Substitutions in a nanobody against a phosphopantetheine-binding protein

The starting design is a 118-residue nanobody modelled against a phosphopantetheine-binding protein from Xanthomonadaceae, possibly a single domain of it. Every structure and binding outcome here is computed, and none is measured.

Target: METTERTTLELLARELEKITDSERCPVDVSLTELGVDSINIIEMIVFCESLYGAFDPEKIEINNFTTLEGLDRQLTALTVPVVA

Starting nanobody: QVQLVESGGGLVQPGGSLRLSCAASGFTFSDFVMNWYRQVPGQGLEWVTSISPNGRTLYADSVKGRFTVSRDNPKSTVSLQMNSLKPEDTGVYYCMALDFSDTLIFHWGQGTQVTVSS

Modelled complex:
Amino acid sequence: METTERTTLELLARELEKITDSERCPVDVSLTELGVDSINIIEMIVFCESLYGAFDPEKIEINNFTTLEGLDRQLTALTVPVVA
Amino acid sequence: QVQLVESGGGLVQPGGSLRLSCAASGFTFSDFVMNWYRQVPGQGLEWVTSISPNGRTLYADSVKGRFTVSRDNPKSTVSLQMNSLKPEDTGVYYCMALDFSDTLIFHWGQGTQVTVSS
């Protein structure tokens, strides 16, 4: 049972593991290196809306060097936390 | 120059159906994930559905079982069949092509209005 709130970064990593069918997704390795493809990007964006709240997807930057840590920082800066 | 042009919107009664179409040009259509988003008044931009180059589809829970996305690669067209329409489906529907070669870029159409009202 989850007894404490996990960080947004931890939840993002867990979801990416499901999306990519991977045992572990390091948070400091690029999404491209983790094998994230275009449809996985859509799956991630949809999950991020549920995790961070609504945002304009054009305001995030994802490139060949973007990591989960980098994505988490961007989304945290763009969104109002769901239930403070 | 990427161009996406939506069509097929209109006014329909609850329970009715519409078929949206998106004609694409300026890129190799068969290589891209194609997407439908909608702008619902008061709720911001909402993802509706996506279809991958090889035909894998994803749907928002709110539309599963009612909406069907399809693509015709030779005609560079993505379509959205919308059945059992509800007032909450009212909005501007946008076609979007996801470009992820170096940096993620979203190519948007100008939108087509769908209104579900008595």
């Amino acid at each position: 049972m989850e007894t404490t709130e996990r960080t947004t970064l931890e939840l993002l990593a867990r979801e990416l593991e499901k999306i990519t069918d991977s045992e572990r997704c390091p948070v400091d390795v690029s999404l491209t290196e983790l094998g994230v493809d275009s449809i996985n990007i859509i799956e991630m964006i949809v999950f991020c809306e549920s995790l961070y709240g609504a945002f304009d997807p054009e305001k995030i930057e994802i490139n060949n060097f973007t990591t989960l840590e980098g994505l988490d920082r961007q989304l945290t800066a763009l969104t109002v936390p769901v239930v403070a | 120059q990427v161009q996406l042009v939506e069509s097929g919107g209109g006014l329909v009664q609850p329970g009715g159906s519409l078929r949206l179409s998106c004609a694409a040009s300026g890129f190799t259509f068969s290589d891209f994930v194609m997407n439908w988003y909608r702008q619902v008044p008061g709720q911001g931009l909402e993802w509706v559905t996506s279809i991958s180059p090889n035909g894998r589809t994803l749907y928002a829970d709110s539309v599963k079982g009612r909406f069907t996305v399809s693509r015709d690669n030779p005609k560079s067209t993505v379509s959205l069949q919308m059945n059992s329409l509800k007032p909450e489906d009212t909005g501007v529907y946008y076609c979007m092509a996801l470009d992820f070669s170096d940096t993620l870029i979203f190519h948007w159409g100008q939108g087509t209005q769908v209104t579900v009202s008595s």

Numbering runs sequentially along each chain, without an antibody scheme. The nanobody's Val33, Asn35, Trp47, Ser52, Leu58 and Leu98 cover a helical target surface formed by Ser38, Ile39, Ile41, Ile42, Glu43 and Val46, and its Arg56 forms a salt bridge to that glutamate. In CDR3, Phe100 rests against target Ile41, Ile62 and Asn63, while Asp102 and Leu104 make backbone hydrogen bonds to target Asn64 and Ile62. The nanobody's Phe106 and Trp108 meet target Glu58.

All substitutions are in the nanobody. Each variant is built on and compared with the reference, the best design so far.

What happens on changing threonine 103 to arginine in CDR3?

Result: Predicted affinity is essentially unchanged, and the starting design remains the reference. Both side chains lie against target Asn63, and the added charge finds no acidic partner.

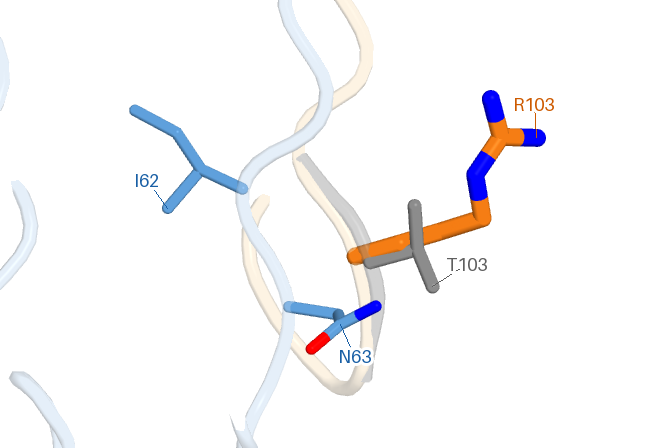
Threonine 103 to arginine near target Ile62 and Asn63, with the old side chain gray, the new one orange and target residues blue. Each close-up shows one of several predicted models, with close polar atoms joined by dashes; some don't hold up in repeat predictions, and the text doesn't count them.

What follows from serine 101 to alanine with phenylalanine 106 to isoleucine, both in CDR3?

Result: Predicted affinity increases, and this variant becomes the reference. Position 101 only grazes target Asn64 either way. Ile106 keeps target Pro57 and Glu58 but gives up Ile45, and nanobody Leu104 loses target Ile41. New hydrogen bonds link Asp99 and the Phe100 backbone to target Ser38, and Thr103 to the backbone of target Ile62. The loop may settle better, though neither substitution can be credited alone.

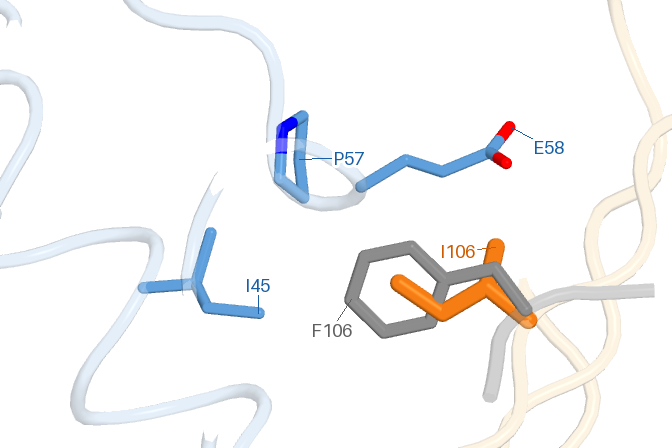
Phenylalanine 106 to isoleucine, with target Ile45, Pro57 and Glu58.

How does aspartate 102 to serine fare alongside threonine 103 to leucine?

Result: Predicted affinity decreases sharply, with no reliable placement of the nanobody. In the reference, these residues hydrogen-bond to the backbone of target Asn64 and Ile62. Leucine lacks threonine's hydroxyl and serine may alter the turn, but their effects cannot be separated.

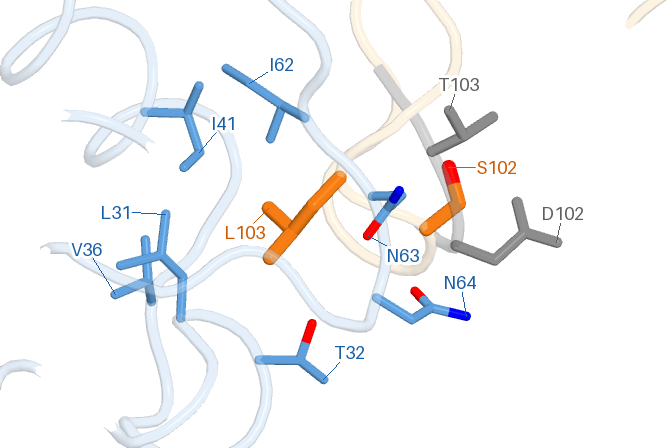
Aspartate 102 to serine and threonine 103 to leucine, near target Ile62, Asn63 and Asn64.

What does threonine 103 to arginine do in the current reference?

Result: Predicted affinity holds level, so the reference stands. Arginine trades the hydrogen bond to target Ile62 for contact with Asn63, suggesting that this bond is replaceable.

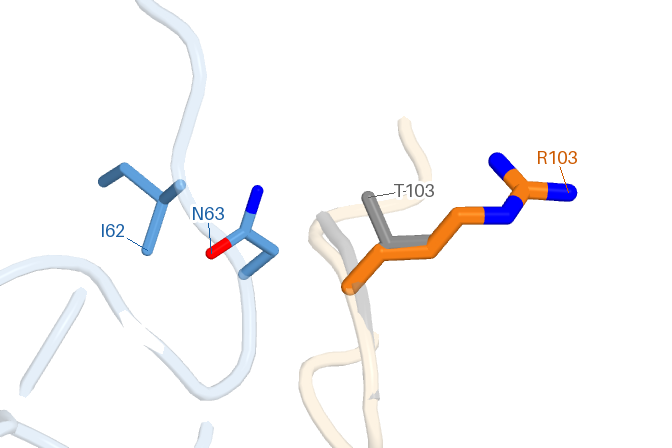
Threonine 103 to arginine, beside target Ile62 and Asn63.

What comes of asparagine 35 to serine in CDR1 with leucine 58 to tyrosine in CDR2?

Result: A large decrease in predicted affinity follows. The shorter Ser35 hardly reaches target Ile42, and Tyr58 keeps target Ile39 but loses Glu43. Nanobody Val33 and Trp108 pick up target Ile42 and Pro57, respectively, yet the fit against the helix probably suffers from one or both substitutions.

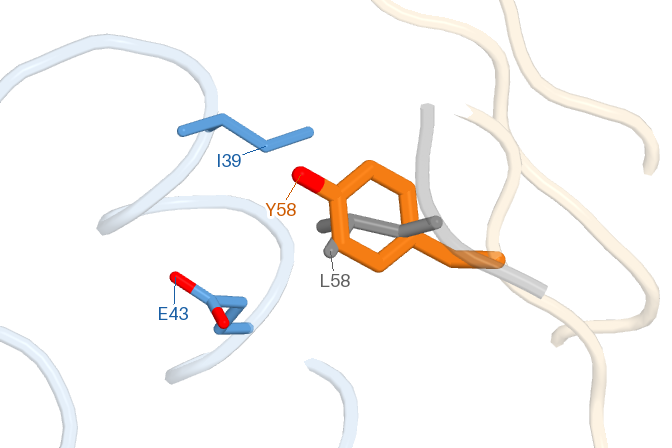
Leucine 58 to tyrosine, with target Ile39 and Glu43.

What is the effect of serine 50 to asparagine in CDR2 plus isoleucine 106 to valine?

Result: Predicted affinity decreases steeply, and the complex cannot be modelled with confidence. Ser50 sits at the edge of target Ile39 and Ile42, where a larger polar group might crowd them. Valine might also fall short of target Pro57 and Glu58.

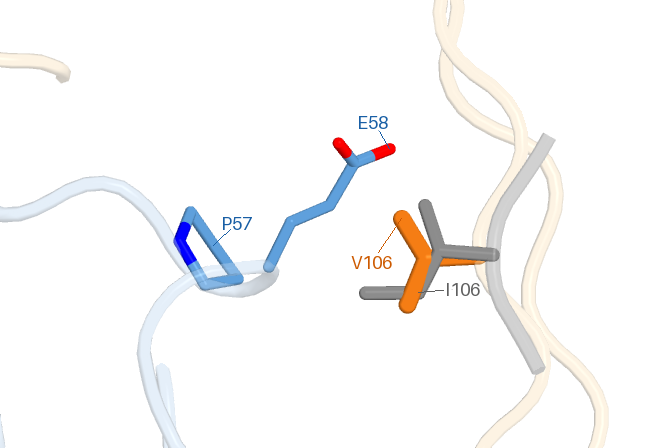
Isoleucine 106 to valine, with target Pro57 and Glu58.

And isoleucine 106 to tyrosine by itself?

Result: Predicted affinity decreases. Tyrosine retains target Pro57 and Glu58 and adds a hydrogen bond to the Pro57 backbone, while nanobody Leu104 regains target Ile41. These gains do not explain the outcome, though a preference for isoleucine over an aromatic ring would also fit the earlier replacement of phenylalanine.

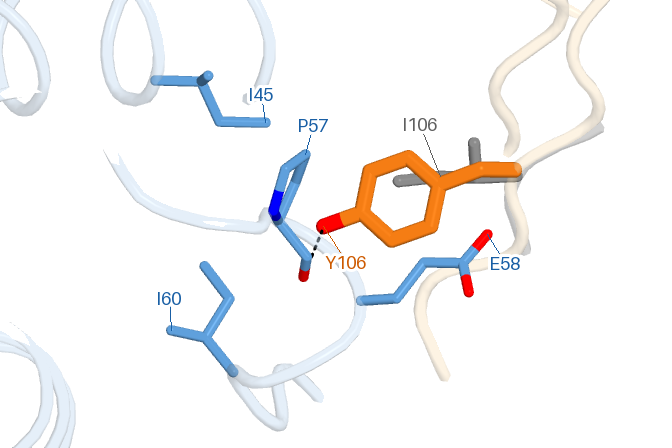
Isoleucine 106 to tyrosine, among target Ile45, Pro57, Glu58 and Ile60.

What about aspartate 102 to glutamate with threonine 103 to proline?

Result: The decrease in predicted affinity is large, and no dependable pose emerges. Glutamate preserves the charge, but proline restricts the backbone and has no hydroxyl to offer target Ile62. The pair may distort the turn that meets target Asn64.

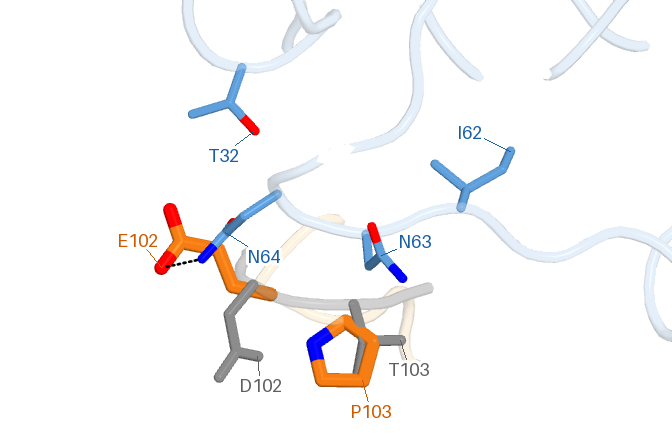
Aspartate 102 to glutamate and threonine 103 to proline, near target Ile62, Asn63 and Asn64.

How does the design respond to phenylalanine 100 to leucine?

Result: Predicted affinity barely moves, and the reference keeps phenylalanine. Leucine retains target Ile41 and the backbone hydrogen bond to Ser38. It loses packing against target Ser38, Ile62 and Asn63 but reaches Thr32, while nanobody Leu104 recovers target Ile41. An aromatic ring appears optional here.

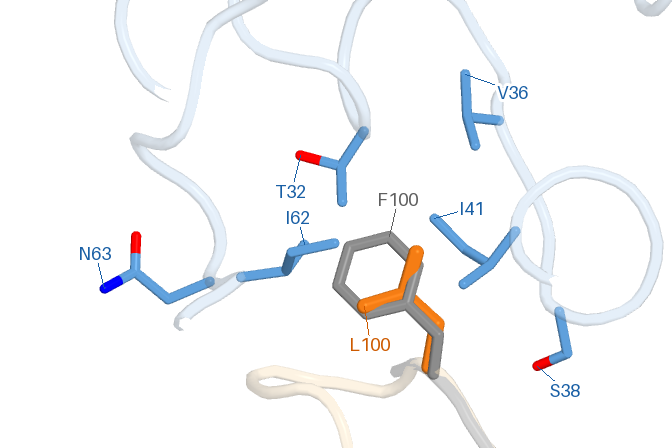
Phenylalanine 100 to leucine, with target Thr32, Ser38, Ile41, Ile62 and Asn63.

What happens with alanine 101 to aspartate and threonine 103 to glycine?

Result: Predicted affinity decreases. Asp101 makes no lasting contact, where alanine brushed target Asn64. Glycine drops the bond to target Ile62 and bonds through its backbone to Asn64, while nanobody Asp102 loses its own backbone bond there. Although Phe100 gains target Val36, the rearranged, possibly looser turn seems less suitable.

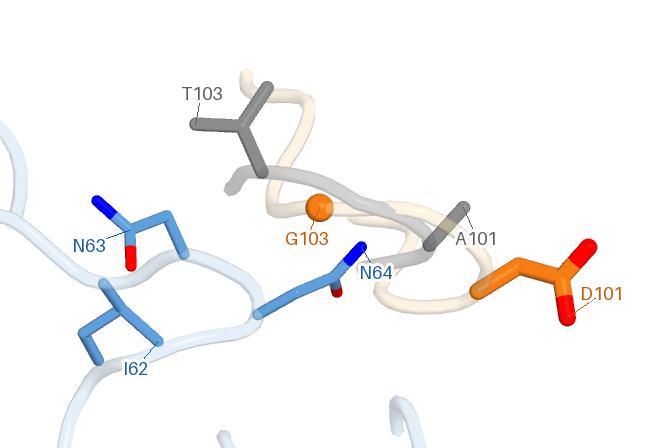
Alanine 101 to aspartate and threonine 103 to glycine, near target Ile62, Asn63 and Asn64.

What does methionine 96 to threonine do at the base of CDR3?

Result: Predicted affinity decreases greatly, leaving no trustworthy model of the complex. Methionine makes only glancing contact with target Ile42, too little to explain this. Its long nonpolar side chain may support CDR3 in a way that threonine cannot.

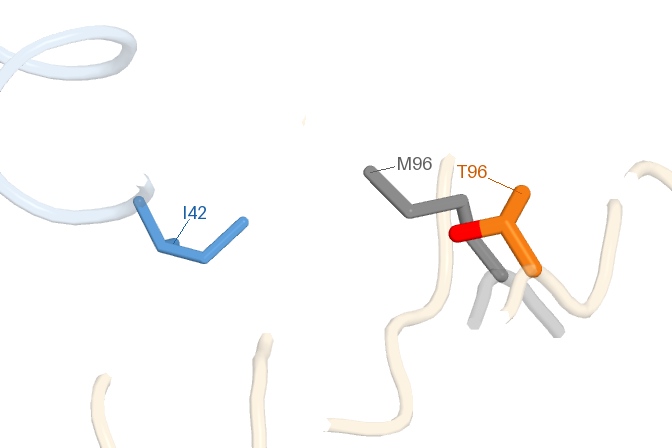
Methionine 96 to threonine, with target Ile42.

How does leucine 58 to histidine compare?

Result: There is a marked decrease in predicted affinity. Histidine keeps target Glu43 but loses Ile39. Nanobody Val33, Leu98 and Asp99 lose their contacts with target Ile39, Ile41 and Ser38, respectively, although Leu104 gains target Ile41. Together with the tyrosine variant, this suggests that polar rings fit here less well than leucine.

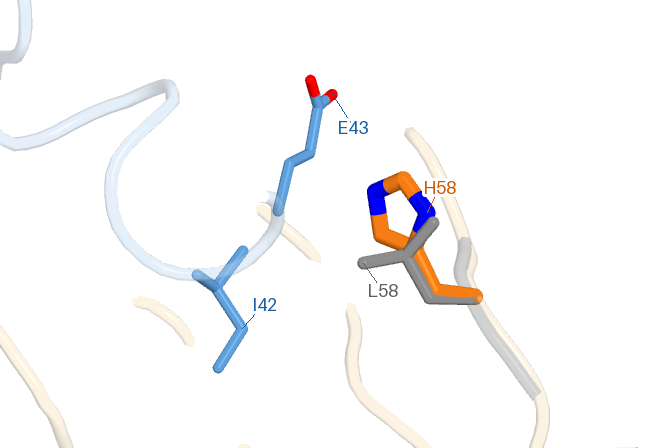
Leucine 58 to histidine near target Ile42 and Glu43, with the old binder laid onto the new pose.

What follows from phenylalanine 100 to isoleucine?

Result: Predicted affinity decreases. Isoleucine keeps target Ser38 and Ile41 and adds Asp37, but leaves Ile62 and Asn63. Leucine gave up those same two without penalty, so isoleucine's branching next to the backbone may be the difficulty.

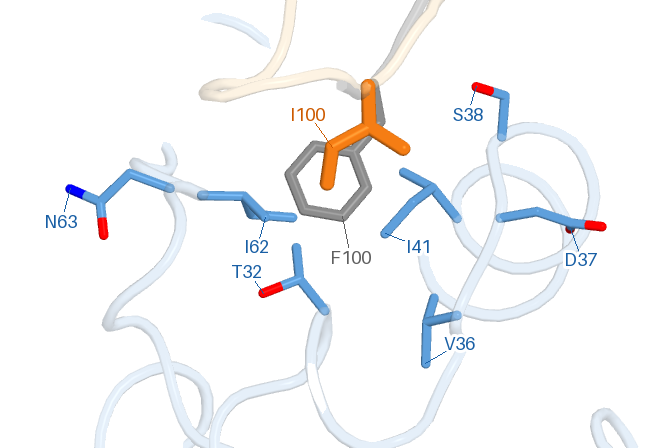
Phenylalanine 100 to isoleucine, with target Asp37, Ser38, Ile41, Ile62 and Asn63.

What is the effect of aspartate 99 to leucine in CDR3?

Result: Predicted affinity increases, making this the new reference. The hydrogen bond to target Ser38 gives way to a faint contact, and neighbouring Phe100 gains target Val36. Removing a charge beside a largely nonpolar patch may outweigh the lost bond.

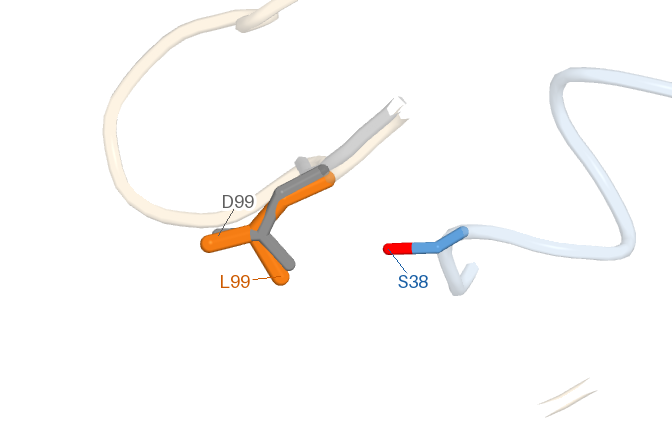
Aspartate 99 to leucine, beside target Ser38.

What about isoleucine 105 to threonine?

Result: Predicted affinity stays about the same, and the reference keeps isoleucine. Neither side chain engages the target consistently, which probably explains the tolerance.

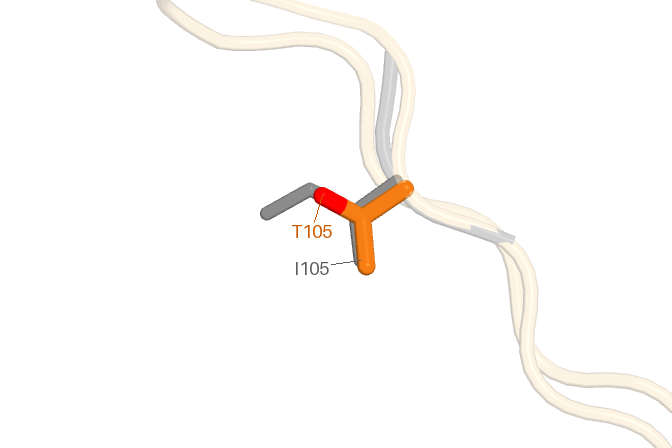
Isoleucine 105 to threonine, with no target residue close enough to be drawn.

How does phenylalanine 100 to isoleucine fare with aspartate 102 to phenylalanine?

Result: Predicted affinity decreases. Ile100 loses target Val36 and Asn63 while gaining Asp37. Phe102 preserves the backbone bond to target Asn64 but replaces aspartate's additional hydrogen bond with packing. Ile100 was already unfavorable alone, so the part played by Phe102 is uncertain.

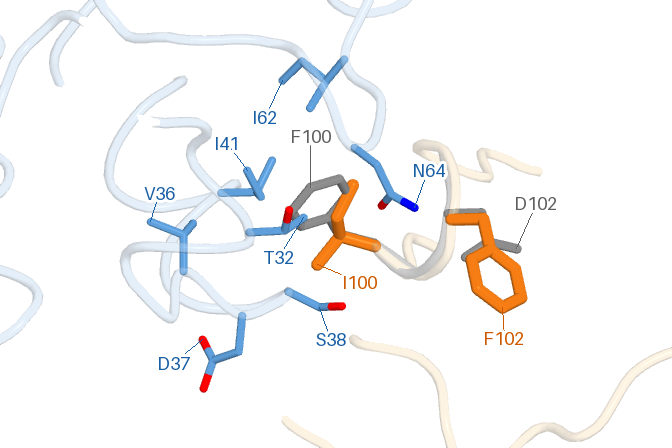
Phenylalanine 100 to isoleucine and aspartate 102 to phenylalanine, near target Ser38, Ile41, Ile62 and Asn64.

What comes of leucine 98 to isoleucine with phenylalanine 100 to tryptophan?

Result: Predicted affinity decreases substantially. Ile98 holds target Ile42 but loses Ser38 and Ile41. Tryptophan spreads onto target Leu31, Thr32 and Asp37, keeping its backbone bond to Ser38 but no longer packing there. Lost central packing or excess bulk could be responsible.

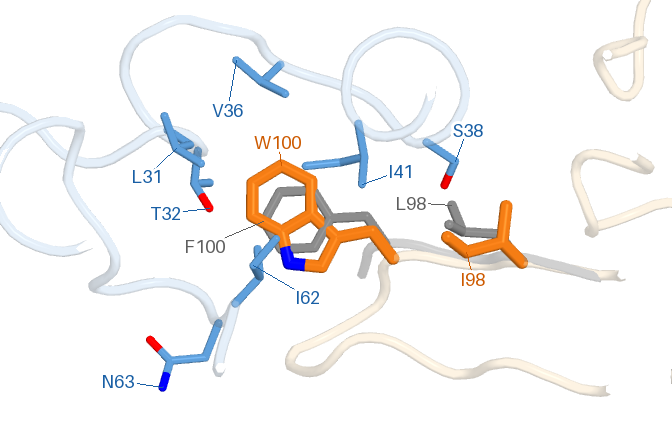
Leucine 98 to isoleucine and phenylalanine 100 to tryptophan, with target Leu31, Thr32, Val36, Ser38 and Ile41.

The best design overall carries aspartate 99 to leucine, serine 101 to alanine and phenylalanine 106 to isoleucine. Its predicted affinity is far above that of the start, although the modelled interface is only moderately confident.

Final nanobody: QVQLVESGGGLVQPGGSLRLSCAASGFTFSDFVMNWYRQVPGQGLEWVTSISPNGRTLYADSVKGRFTVSRDNPKSTVSLQMNSLKPEDTGVYYCMALLFADTLIIHWGQGTQVTVSS

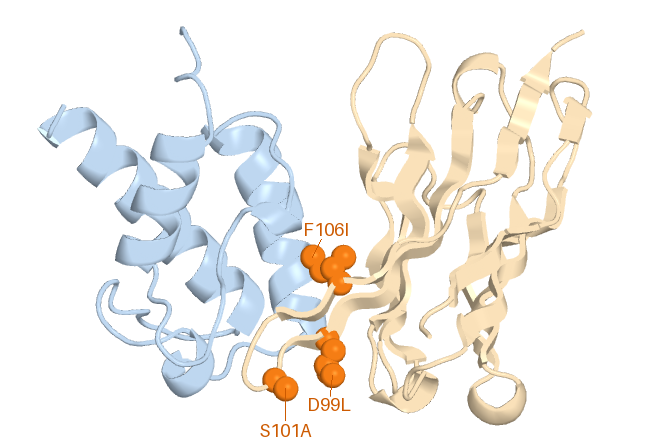
The whole final complex, with the target pale blue, the nanobody pale orange and the side chains that differ from the start as orange spheres.

For this target, the predictions favor nonpolar cover over its Ile39, Ile41 and Ile42, supplied largely by nanobody Val33, Trp47, Leu58, Leu98 and Leu104, with Asn35 alongside and Met96 retained. They favor phenylalanine or leucine at nanobody position 100, leucine over aspartate at 99, and isoleucine at 106 against target Pro57 and Glu58. The target's Ile62 to Asn64 loop appears to want backbone hydrogen bonds from nanobody positions 102 and 104, while arginine at 103 and threonine at 105 are tolerated.

The predictions argue against histidine at nanobody position 58, threonine at 96, isoleucine at 100 and tyrosine at 106. They also disfavor paired changes within the turn from 101 to 103, and an added hydrogen bond or wider contact does not by itself signal a better design.